# Substitutions in an antibody Fv against a Paraburkholderia DUF7079 domain-containing protein

Target sequence: MLKPDEVERRLPVWVALSELFLDTEFDEIACRYVAERLRCSGFGLQELEDILRDEVAPAFLPNLLVAGEWSGWSPEAVRDIVLGHLDKQSARARLPVILRREWRQRTMEPVARDWEKVKATLISSASS

Starting heavy (HC) and light (LC) variable domains, each numbered sequentially: VH: QVQLVQSGAEVKKPGSSVKVSCEASGVSLSRAIVSWVRQAPGQGLEWMGGIIPKFFLLNYAQKFQGRVTITADGLTSTVYMELSRLRSEDTAVYFCARTKKDPKGSKSLDVIWGQGTMVTVSA VL: DIQMTQSPSSLSASVGDRVTITCRASQSIGNRLNWYQQKPGKAPSLLIFSASNLRSGVPSRFSGSGSGTDFTLTISSLQPEDFATYYCQQLFNFPWTFGQGTKVEIK

Computed backbone of the complex, before any changes:
């Protein structure tokens, strides 16, 4: 579905956002790291939130549900995981609008606190 | 005390469908990954698909895409797998399996299996 | 899809033997690998999660090692109840594929 140039443009964002789904504490160092990568991405804040909600969270949410040692994913792994998810997304796209809206909200729940920290860091950096 | 109990054995004719249930007792399946795995006689384990009920996240192995449907009833903590257009090579034991962090341990993982459901497809 | 190749497909061993089973992934899966034991007529049961962590209640003679693409299950001193089929499974990406199994038989 996504063109190759769109994939290449999104890949750094996917890699950065995947850090929210590691089975480790999301501390201030991790938060600043993610925020810096996102700040350099060329995407606006709403676009970044949409990418997290629709592309990254659904692909990586199983990782938060499965315990293990997670040192992070290589960019190649992130690409494969996100593209694999996007290729299978059509079944959910056929759900009634109300269910799709609820699904989108629910996928953000496990990382909402950490994402709010990242957003706050992005906004703070932009105004300074 | 989590236990997965599956519906009973089935004998089916080619071309029909089968629907197997998997009911959890003592806990909700909503935030778990519930997989369906089959095993033909004398063969290995084959992952068919899975669901995370709370998030409507469905994944099917390509081999079964278009024939398998996995659904969940959050009220009864039951997951279903329906396999259509059955053929003799679909004869197998069908297992459900729940994968989730162990709620008692520090981020440890557990996998709990149902007892299996024998589905026999013969003319 | 990520292919999981187990070796050997079967082996014969005596009580007390050290048994080693390997599993190779077609691409790196980090440590996202489980090992299962299955006895005839029974459902599989989890032995090891995340490559090297024993499930609670599993005897310490079982151990797992490896990361990336190459993984090993070891039984340090085989017991009569260990005659079973063993499977690896990757949980890195869907579909969560299994190895073909390794049958451990008494000699």
């Amino acid at each position: 579905m996504l063109k190759p140039d769109e994939v290449e443009r999104r890949l750094p964002v996917w890699v950065a956002l995947s850090e929210l789904f590691l089975d480790t504490e999301f501390d201030e160092i991790a938060c600043r790291y993610v925020a810096e990568r996102l700040r350099c991405s060329g995407f606006g804040l709403q676009e970044l939130e949409d990418i997290l909600r629709d592309e990254v969270a659904p692909a990586f949410l199983p990782n938060l549900l499965v315990a293990g040692e997670w040192s992070g994913w290589s960019p190649e792994a992130v690409r494969d995981i996100v593209l694999g998810h996007l290729d299978k997304q059509s079944a959910r796209a056929r759900l009634p609008v109300i269910l799709r809206r609820e699904w989108r909200q629910r996928t953000m729940e496990p990382v909402a606190r950490d994402w709010e920290k990242v957003k706050a860091t992005l906004i703070s950096s932009a105004s300074s | 005390q989590v236990q997965l109990v599956q519906s009973g054995a089935e004998v089916k004719k080619p071309g029909s469908s089968v629907k197997v249930s998997c009911e959890a007792s003592g806990v909700s399946l909503s935030r778990a990954i519930v997989s369906w795995v089959r095993q033909a006689p004398g063969q290995g384990l084959e992952w068919m698909g899975g669901i995370i009920p709370k998030f409507f996240l469905l994944n099917y192995a390509q081999k079964f895409q278009g024939r398998v449907t996995i659904t969940a009833d959050g009220l009864t903590s039951t997951v279903y797998m329906e396999l259509s257009r059955l053929r003799s090579e679909d004869t197998a034991v069908y297992f459900c399996a729940r994968t989730k962090k162990d709620p008692k341990g520090s981020k440890s993982l557990d996998v709990i299996w149902g007892q299996g459901t024998m589905v026999t497809v013969s003319a | 899809d990520i292919q999981m190749t187990q070796s050997p497909s079967s082996l014969s061993a005596s009580v007390g033997d050290r048994v080693t089973i390997t599993c190779r992934a077609s691409q790196s899966i980090g440590n996202r690998l489980n090992w299962y034991q299955q006895k005839p007529g029974k459902a599989p049961s989890l032995l090891i999660f995340s490559a090297s962590n024993l499930r609670s209640g599993v005897p310490s003679r079982f151990s797992g090692s490896g990361s990336g693409t190459d993984f090993t299950l070891t039984i340090s001193s085989l017991q009569p109840e260990d005659f079973a089929t063993y499977y690896c499974q990757q949980l890195f990406n869907f579909p969560w594929t299994f190895g073909q199994g390794t049958k451990v038989e008494i000699k």

The structures and effects on binding described here all came from computation, not experiment.

## HC K to Y at position 54 and L to I at position 109

This variant's predicted binding far outperformed the starting design's, making it the incumbent. In CDR-H2, HC K54 had formed a salt bridge with target E109. Tyrosine instead lay against E109 and hydrogen-bonded to it, keeping the packing and backbone hydrogen bond with target R106. In CDR-H3, isoleucine touched target V66 and A67 just as leucine had. The new contacts pointed to tyrosine, but the pair did not isolate it.

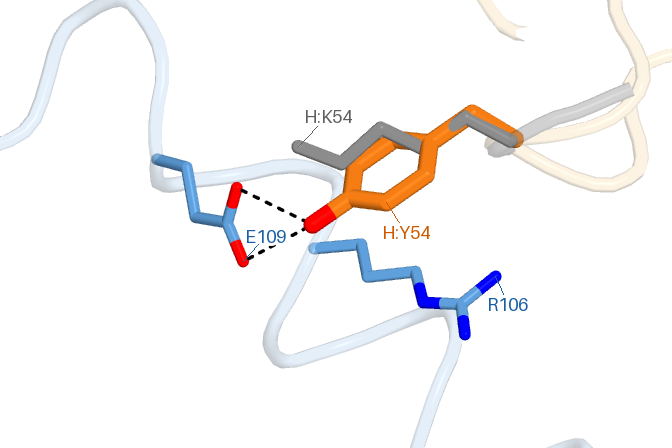
HC K to Y at position 54 beside R106 and E109, with the old side chain gray, the new one orange and target residues blue. Here and below, any dashes link polar atoms that lie close in one sampled model; only those that persist from model to model count as bonds in the text.

## HC R to V at position 31 and LC P to A at position 95

These substitutions were predicted to be affinity-neutral and were not kept. HC position 31, in CDR-H1, traded a salt bridge with target E109 for hydrophobic contact with target L65, perhaps an even exchange. LC position 95, in CDR-L3, only grazed target K88 either way.

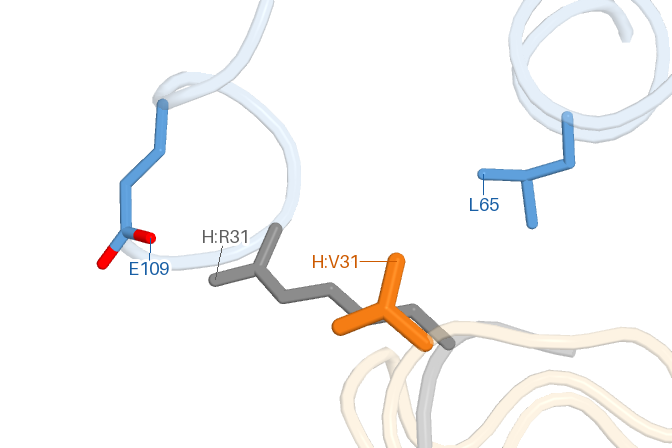
HC R to V at position 31, with target L65 and E109.

## HC Y to K at position 54 and F to G at position 56

This variant was a far weaker predicted binder than the incumbent and was dropped. It could not be placed reliably on the target, leaving its contacts unknown. It gave up the tyrosine and the ring of HC F56, which had rested against target L95 and W103. Glycine offers no replacement surface and may also have loosened CDR-H2.

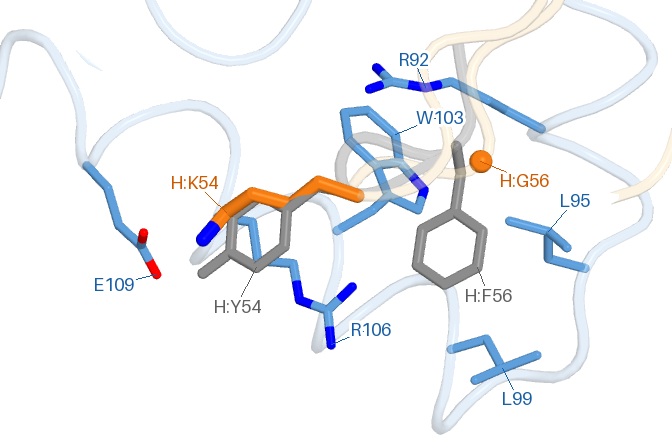
HC Y to K at position 54 and F to G at position 56, laid onto the earlier pose, with target R92, L95, W103, R106 and E109.

## HC Y to H at position 54 and F to R at position 55

Following these substitutions, the Fv was predicted to bind far more weakly, again without a trustworthy pose, and both were discarded. HC F55 had nestled among target L61, L65, R106, T107 and P110. Arginine would plausibly suit that largely nonpolar site poorly, especially beside R106, though the histidine may have shared the blame.

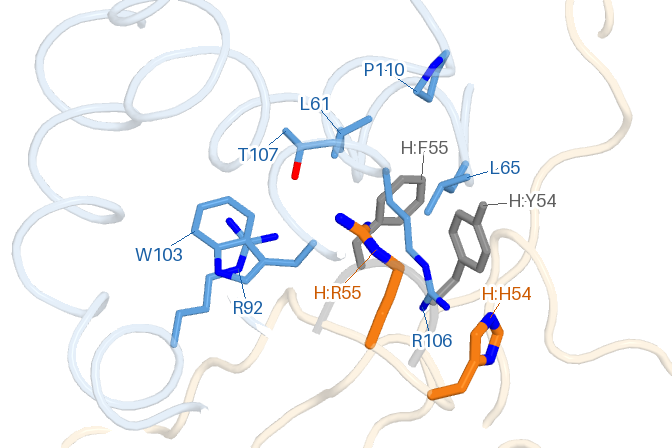
HC Y to H at position 54 and F to R at position 55, laid onto the earlier pose, with target L61, L65, R106, T107 and P110.

## LC L to Y at position 91

The outcome was no real change in predicted binding, so the incumbent stayed. Leucine had made no consistent contact from this CDR-L3 position. Tyrosine reached target V66, but LC W96 lost touch with that residue, so the changes may have cancelled.

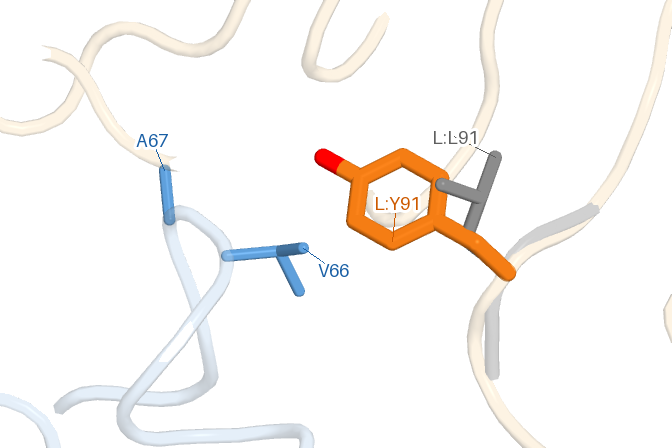
LC L to Y at position 91, with target V66 and A67.

## HC T to W at position 99 and K to T at position 100

This variant's predicted binding paralleled the incumbent's, and it was set aside. HC T99 had touched target V66, whereas tryptophan found no stable partner. HC position 100 stayed marginal, brushing target L65. Neither CDR-H3 side chain appeared to contribute much.

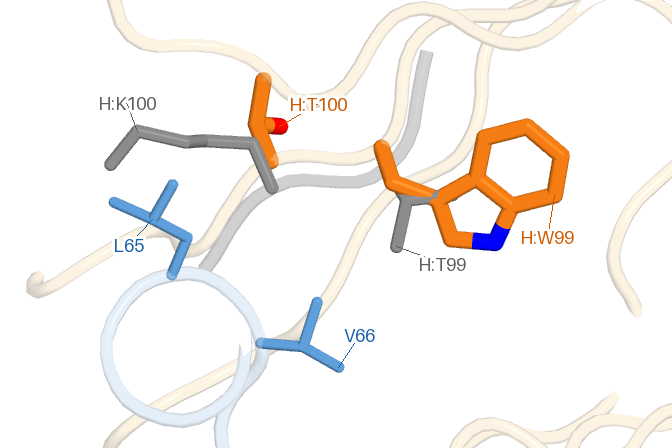
HC T to W at position 99 and K to T at position 100, with target L65 and V66.

## HC Y to L at position 54

This substitution was predicted to be strongly affinity-reducing and was rejected. Leucine kept the contacts with target R106 and added a backbone hydrogen bond to target W103, but lost both packing and hydrogen bonding with target E109. This isolated the tyrosine's importance and suggested that its long, hydroxyl-tipped ring mattered by reaching E109.

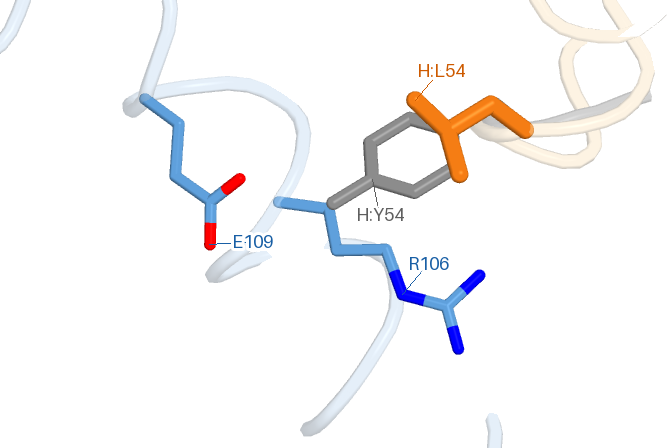
HC Y to L at position 54, with target R106 and E109.

## HC I to V at position 52 and Y to R at position 54

This variant was a weaker predicted binder than the incumbent and was not retained. The shorter valine kept target L65 but lost P62, while HC L57 slipped off target R92. Arginine formed a salt bridge with target E109 but brought positive charge close to target R106. Lost packing, repulsion or both could have been responsible.

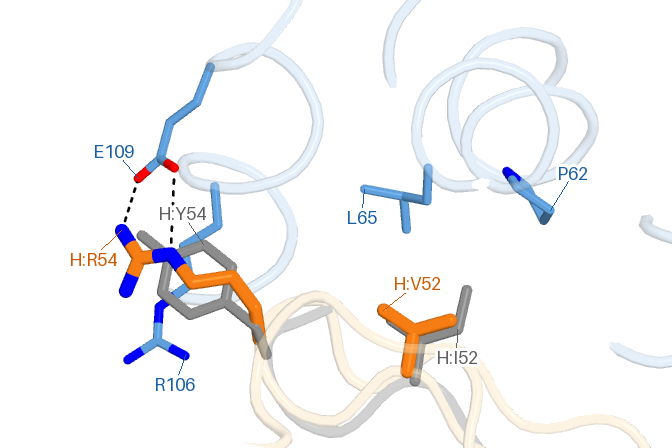
HC I to V at position 52 and Y to R at position 54, with target P62, L65, R106 and E109.

## HC K to R at position 107

Following this CDR-H3 substitution, the Fv was predicted to bind about as strongly as before, and the incumbent stood. Lysine had skimmed target D23, A67 and G68. Arginine hydrogen-bonded to the D23 backbone and leaned on target W70, which LC N31 also reached. The added contacts brought no evident benefit.

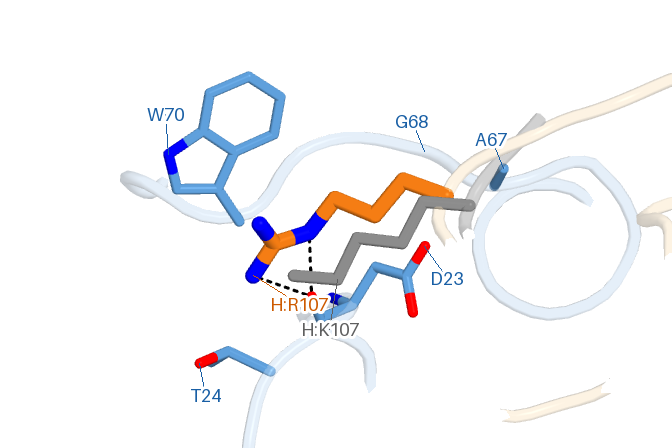
HC K to R at position 107, with target D23, A67, G68 and W70.

## HC I to M at position 109

The outcome was a gain in predicted binding, and this variant became the incumbent. Methionine covered the same target V66 and A67 as isoleucine, while HC I33 gained contact with target L65. The flexible, unbranched side chain may have settled better against this hydrophobic loop.

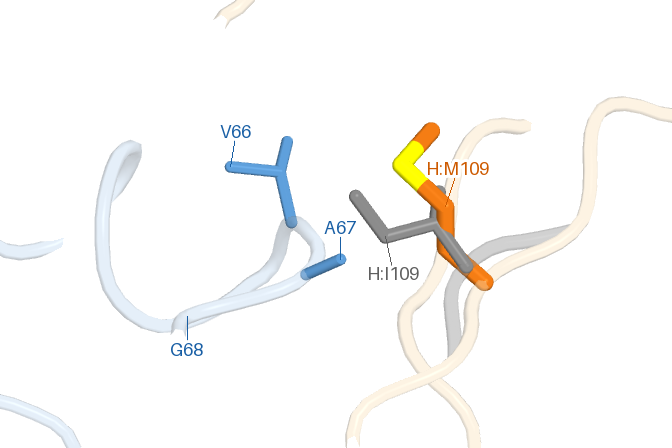
HC I to M at position 109, with target V66, A67 and G68.

## LC F to Y at position 94

This variant's predicted binding matched the incumbent's, and phenylalanine stayed. Either CDR-L3 ring sat against target P62, a favorable pairing of aromatic and proline, and the hydroxyl added no new contact.

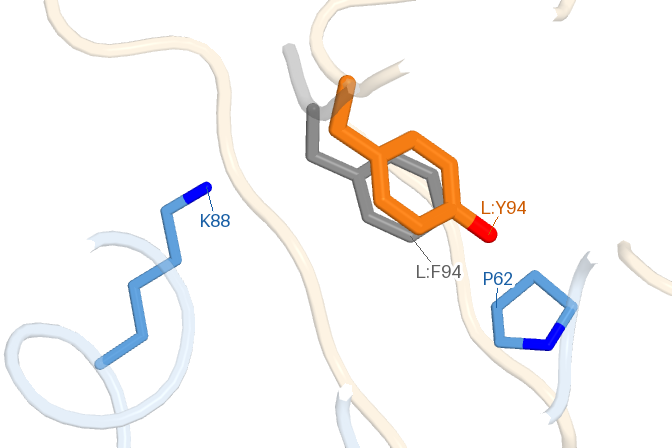
LC F to Y at position 94, with target P62 and K88.

## HC Y to F at position 54 and L to V at position 57

This pair was predicted to be affinity-reducing and was dropped. Phenylalanine preserved the packing against target R106 and E109 but lacked the hydroxyl to bond with E109. HC L57 had spanned target P58, L61 and R92, whereas valine scarcely reached R92. Either loss could have mattered.

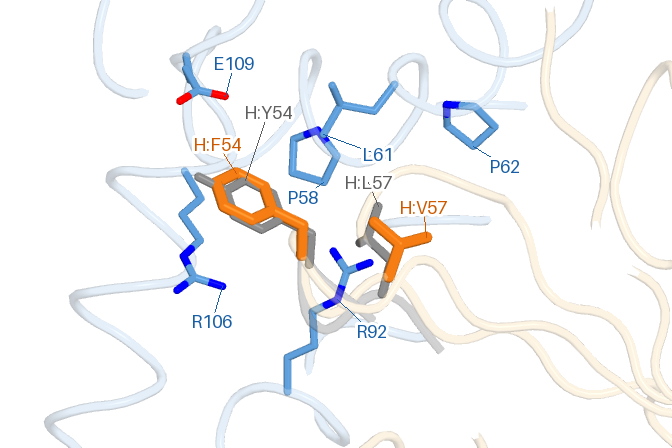
HC Y to F at position 54 and L to V at position 57, with target P58, L61, R92, R106 and E109.

## HC K to R at position 107 and LC L to Y at position 91

This variant was a stronger predicted binder than the incumbent and replaced it. Where the old side chains had made only glancing contact, HC R107 lay against target W70, and LC Y91 covered target V66 and A67 and hydrogen-bonded to the A67 backbone. LC R32 exchanged a hydrogen bond with target N63 for a salt bridge with target E69, while HC K101 lost target A67 and LC F92 lost W70. Each substitution had been neutral alone, before HC M109 arrived, so the gain may have needed the pairing, the methionine or both.

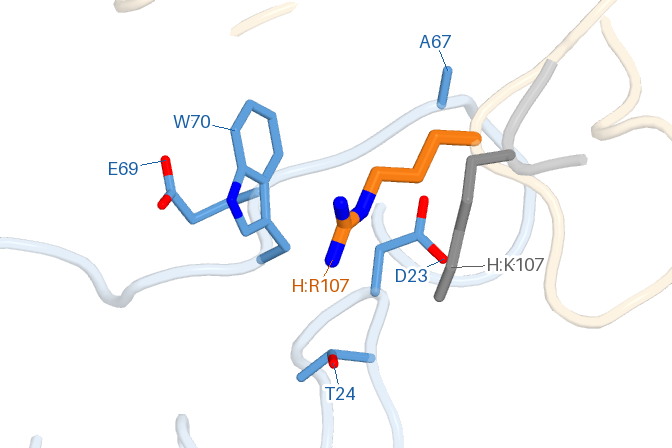
HC K to R at position 107, with target D23, A67, E69 and W70.

## HC I to Q at position 52

Following this substitution, the Fv was predicted to bind more weakly, so isoleucine stayed. Glutamine still touched target P62 and L65, but its polar amide probably suited them less well. Farther away, LC F92 and LC N93 lost target A77 and I81, respectively, while HC G105 gained a backbone hydrogen bond to target D23.

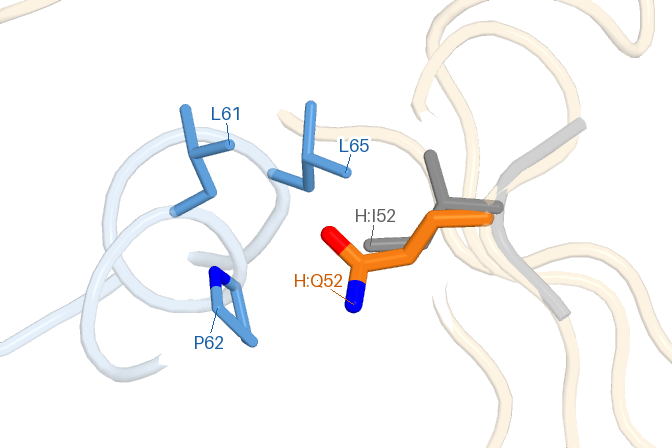
HC I to Q at position 52, with target L61, P62 and L65.

## HC Y to Q at position 54 and LC Y to F at position 91

The outcome was a large loss of predicted binding, and neither substitution was kept. Glutamine retained only the backbone hydrogen bond to target R106. Phenylalanine held target V66 but lost A67, including the hydrogen bond. HC F55 also lost its backbone bond to target R92. The damage could not be apportioned between the two sites.

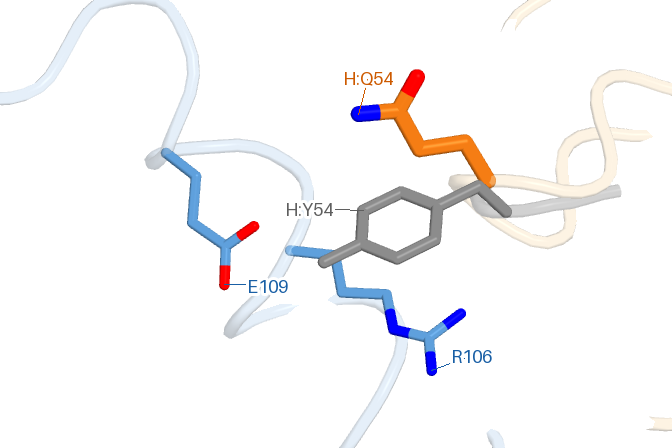
HC Y to Q at position 54, with target R106 and E109.

## LC Y to V at position 91 and F to S at position 94

This variant's predicted binding fell far below the incumbent's, and it was discarded. Valine reached target V66 but not A67. Serine gave up the packing on target P62 and the backbone hydrogen bond to target K88. LC R32 reverted from target E69 to N63, and a new hydrogen bond from LC S50 to the A67 backbone evidently did not compensate. The small side chains probably left CDR-L3 underpacked.

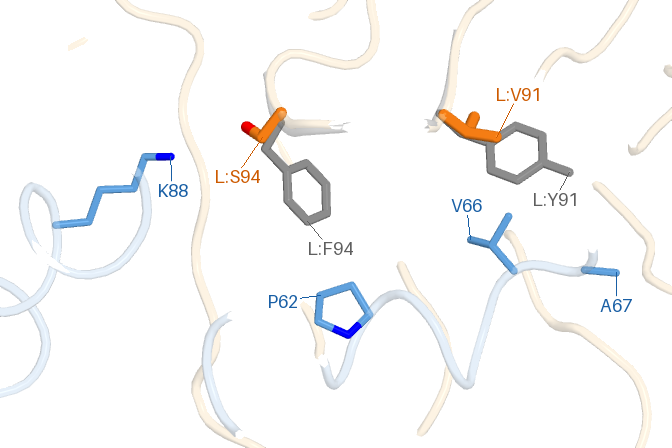
LC Y to V at position 91 and F to S at position 94, with target P62, V66, A67 and K88.

## What the predictions favored

The best design carried HC Y54, HC R107, HC M109 and LC Y91, and was predicted to bind far better than the starting Fv, with a confidently modelled interface.

Final sequences: VH: QVQLVQSGAEVKKPGSSVKVSCEASGVSLSRAIVSWVRQAPGQGLEWMGGIIPYFFLLNYAQKFQGRVTITADGLTSTVYMELSRLRSEDTAVYFCARTKKDPKGSRSMDVIWGQGTMVTVSA VL: DIQMTQSPSSLSASVGDRVTITCRASQSIGNRLNWYQQKPGKAPSLLIFSASNLRSGVPSRFSGSGSGTDFTLTISSLQPEDFATYYCQQYFNFPWTFGQGTKVEIK

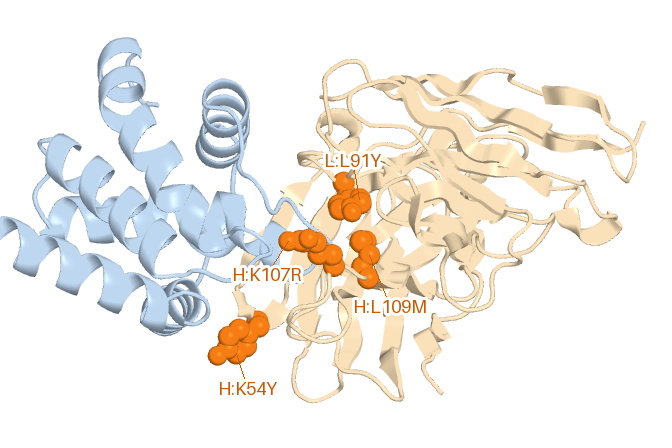
The final complex, with the target pale blue, the binder pale orange and side chains differing from the start as orange spheres.

Against the target's helices, the predictions favored a bulky, hydrophobic CDR-H2. The clearest preference was tyrosine at HC position 54, lying along target R106 and hydrogen-bonding to E109. HC I52, F55, F56 and L57 covered the neighboring surface, including target L61, P62, L65 and W103, although the last three binder positions were only varied in pairs.

At the target's V66 to W70 loop, the predictions favored methionine at HC position 109, with arginine at HC position 107 and tyrosine at LC position 91 taken together. Either phenylalanine or tyrosine served at LC position 94, against target P62.

The changes to avoid were replacing HC Y54 and putting smaller or more polar side chains in place of the hydrophobic CDR-H2 residues or the CDR-L3 rings at LC positions 91 and 94, apart from that tolerated tyrosine.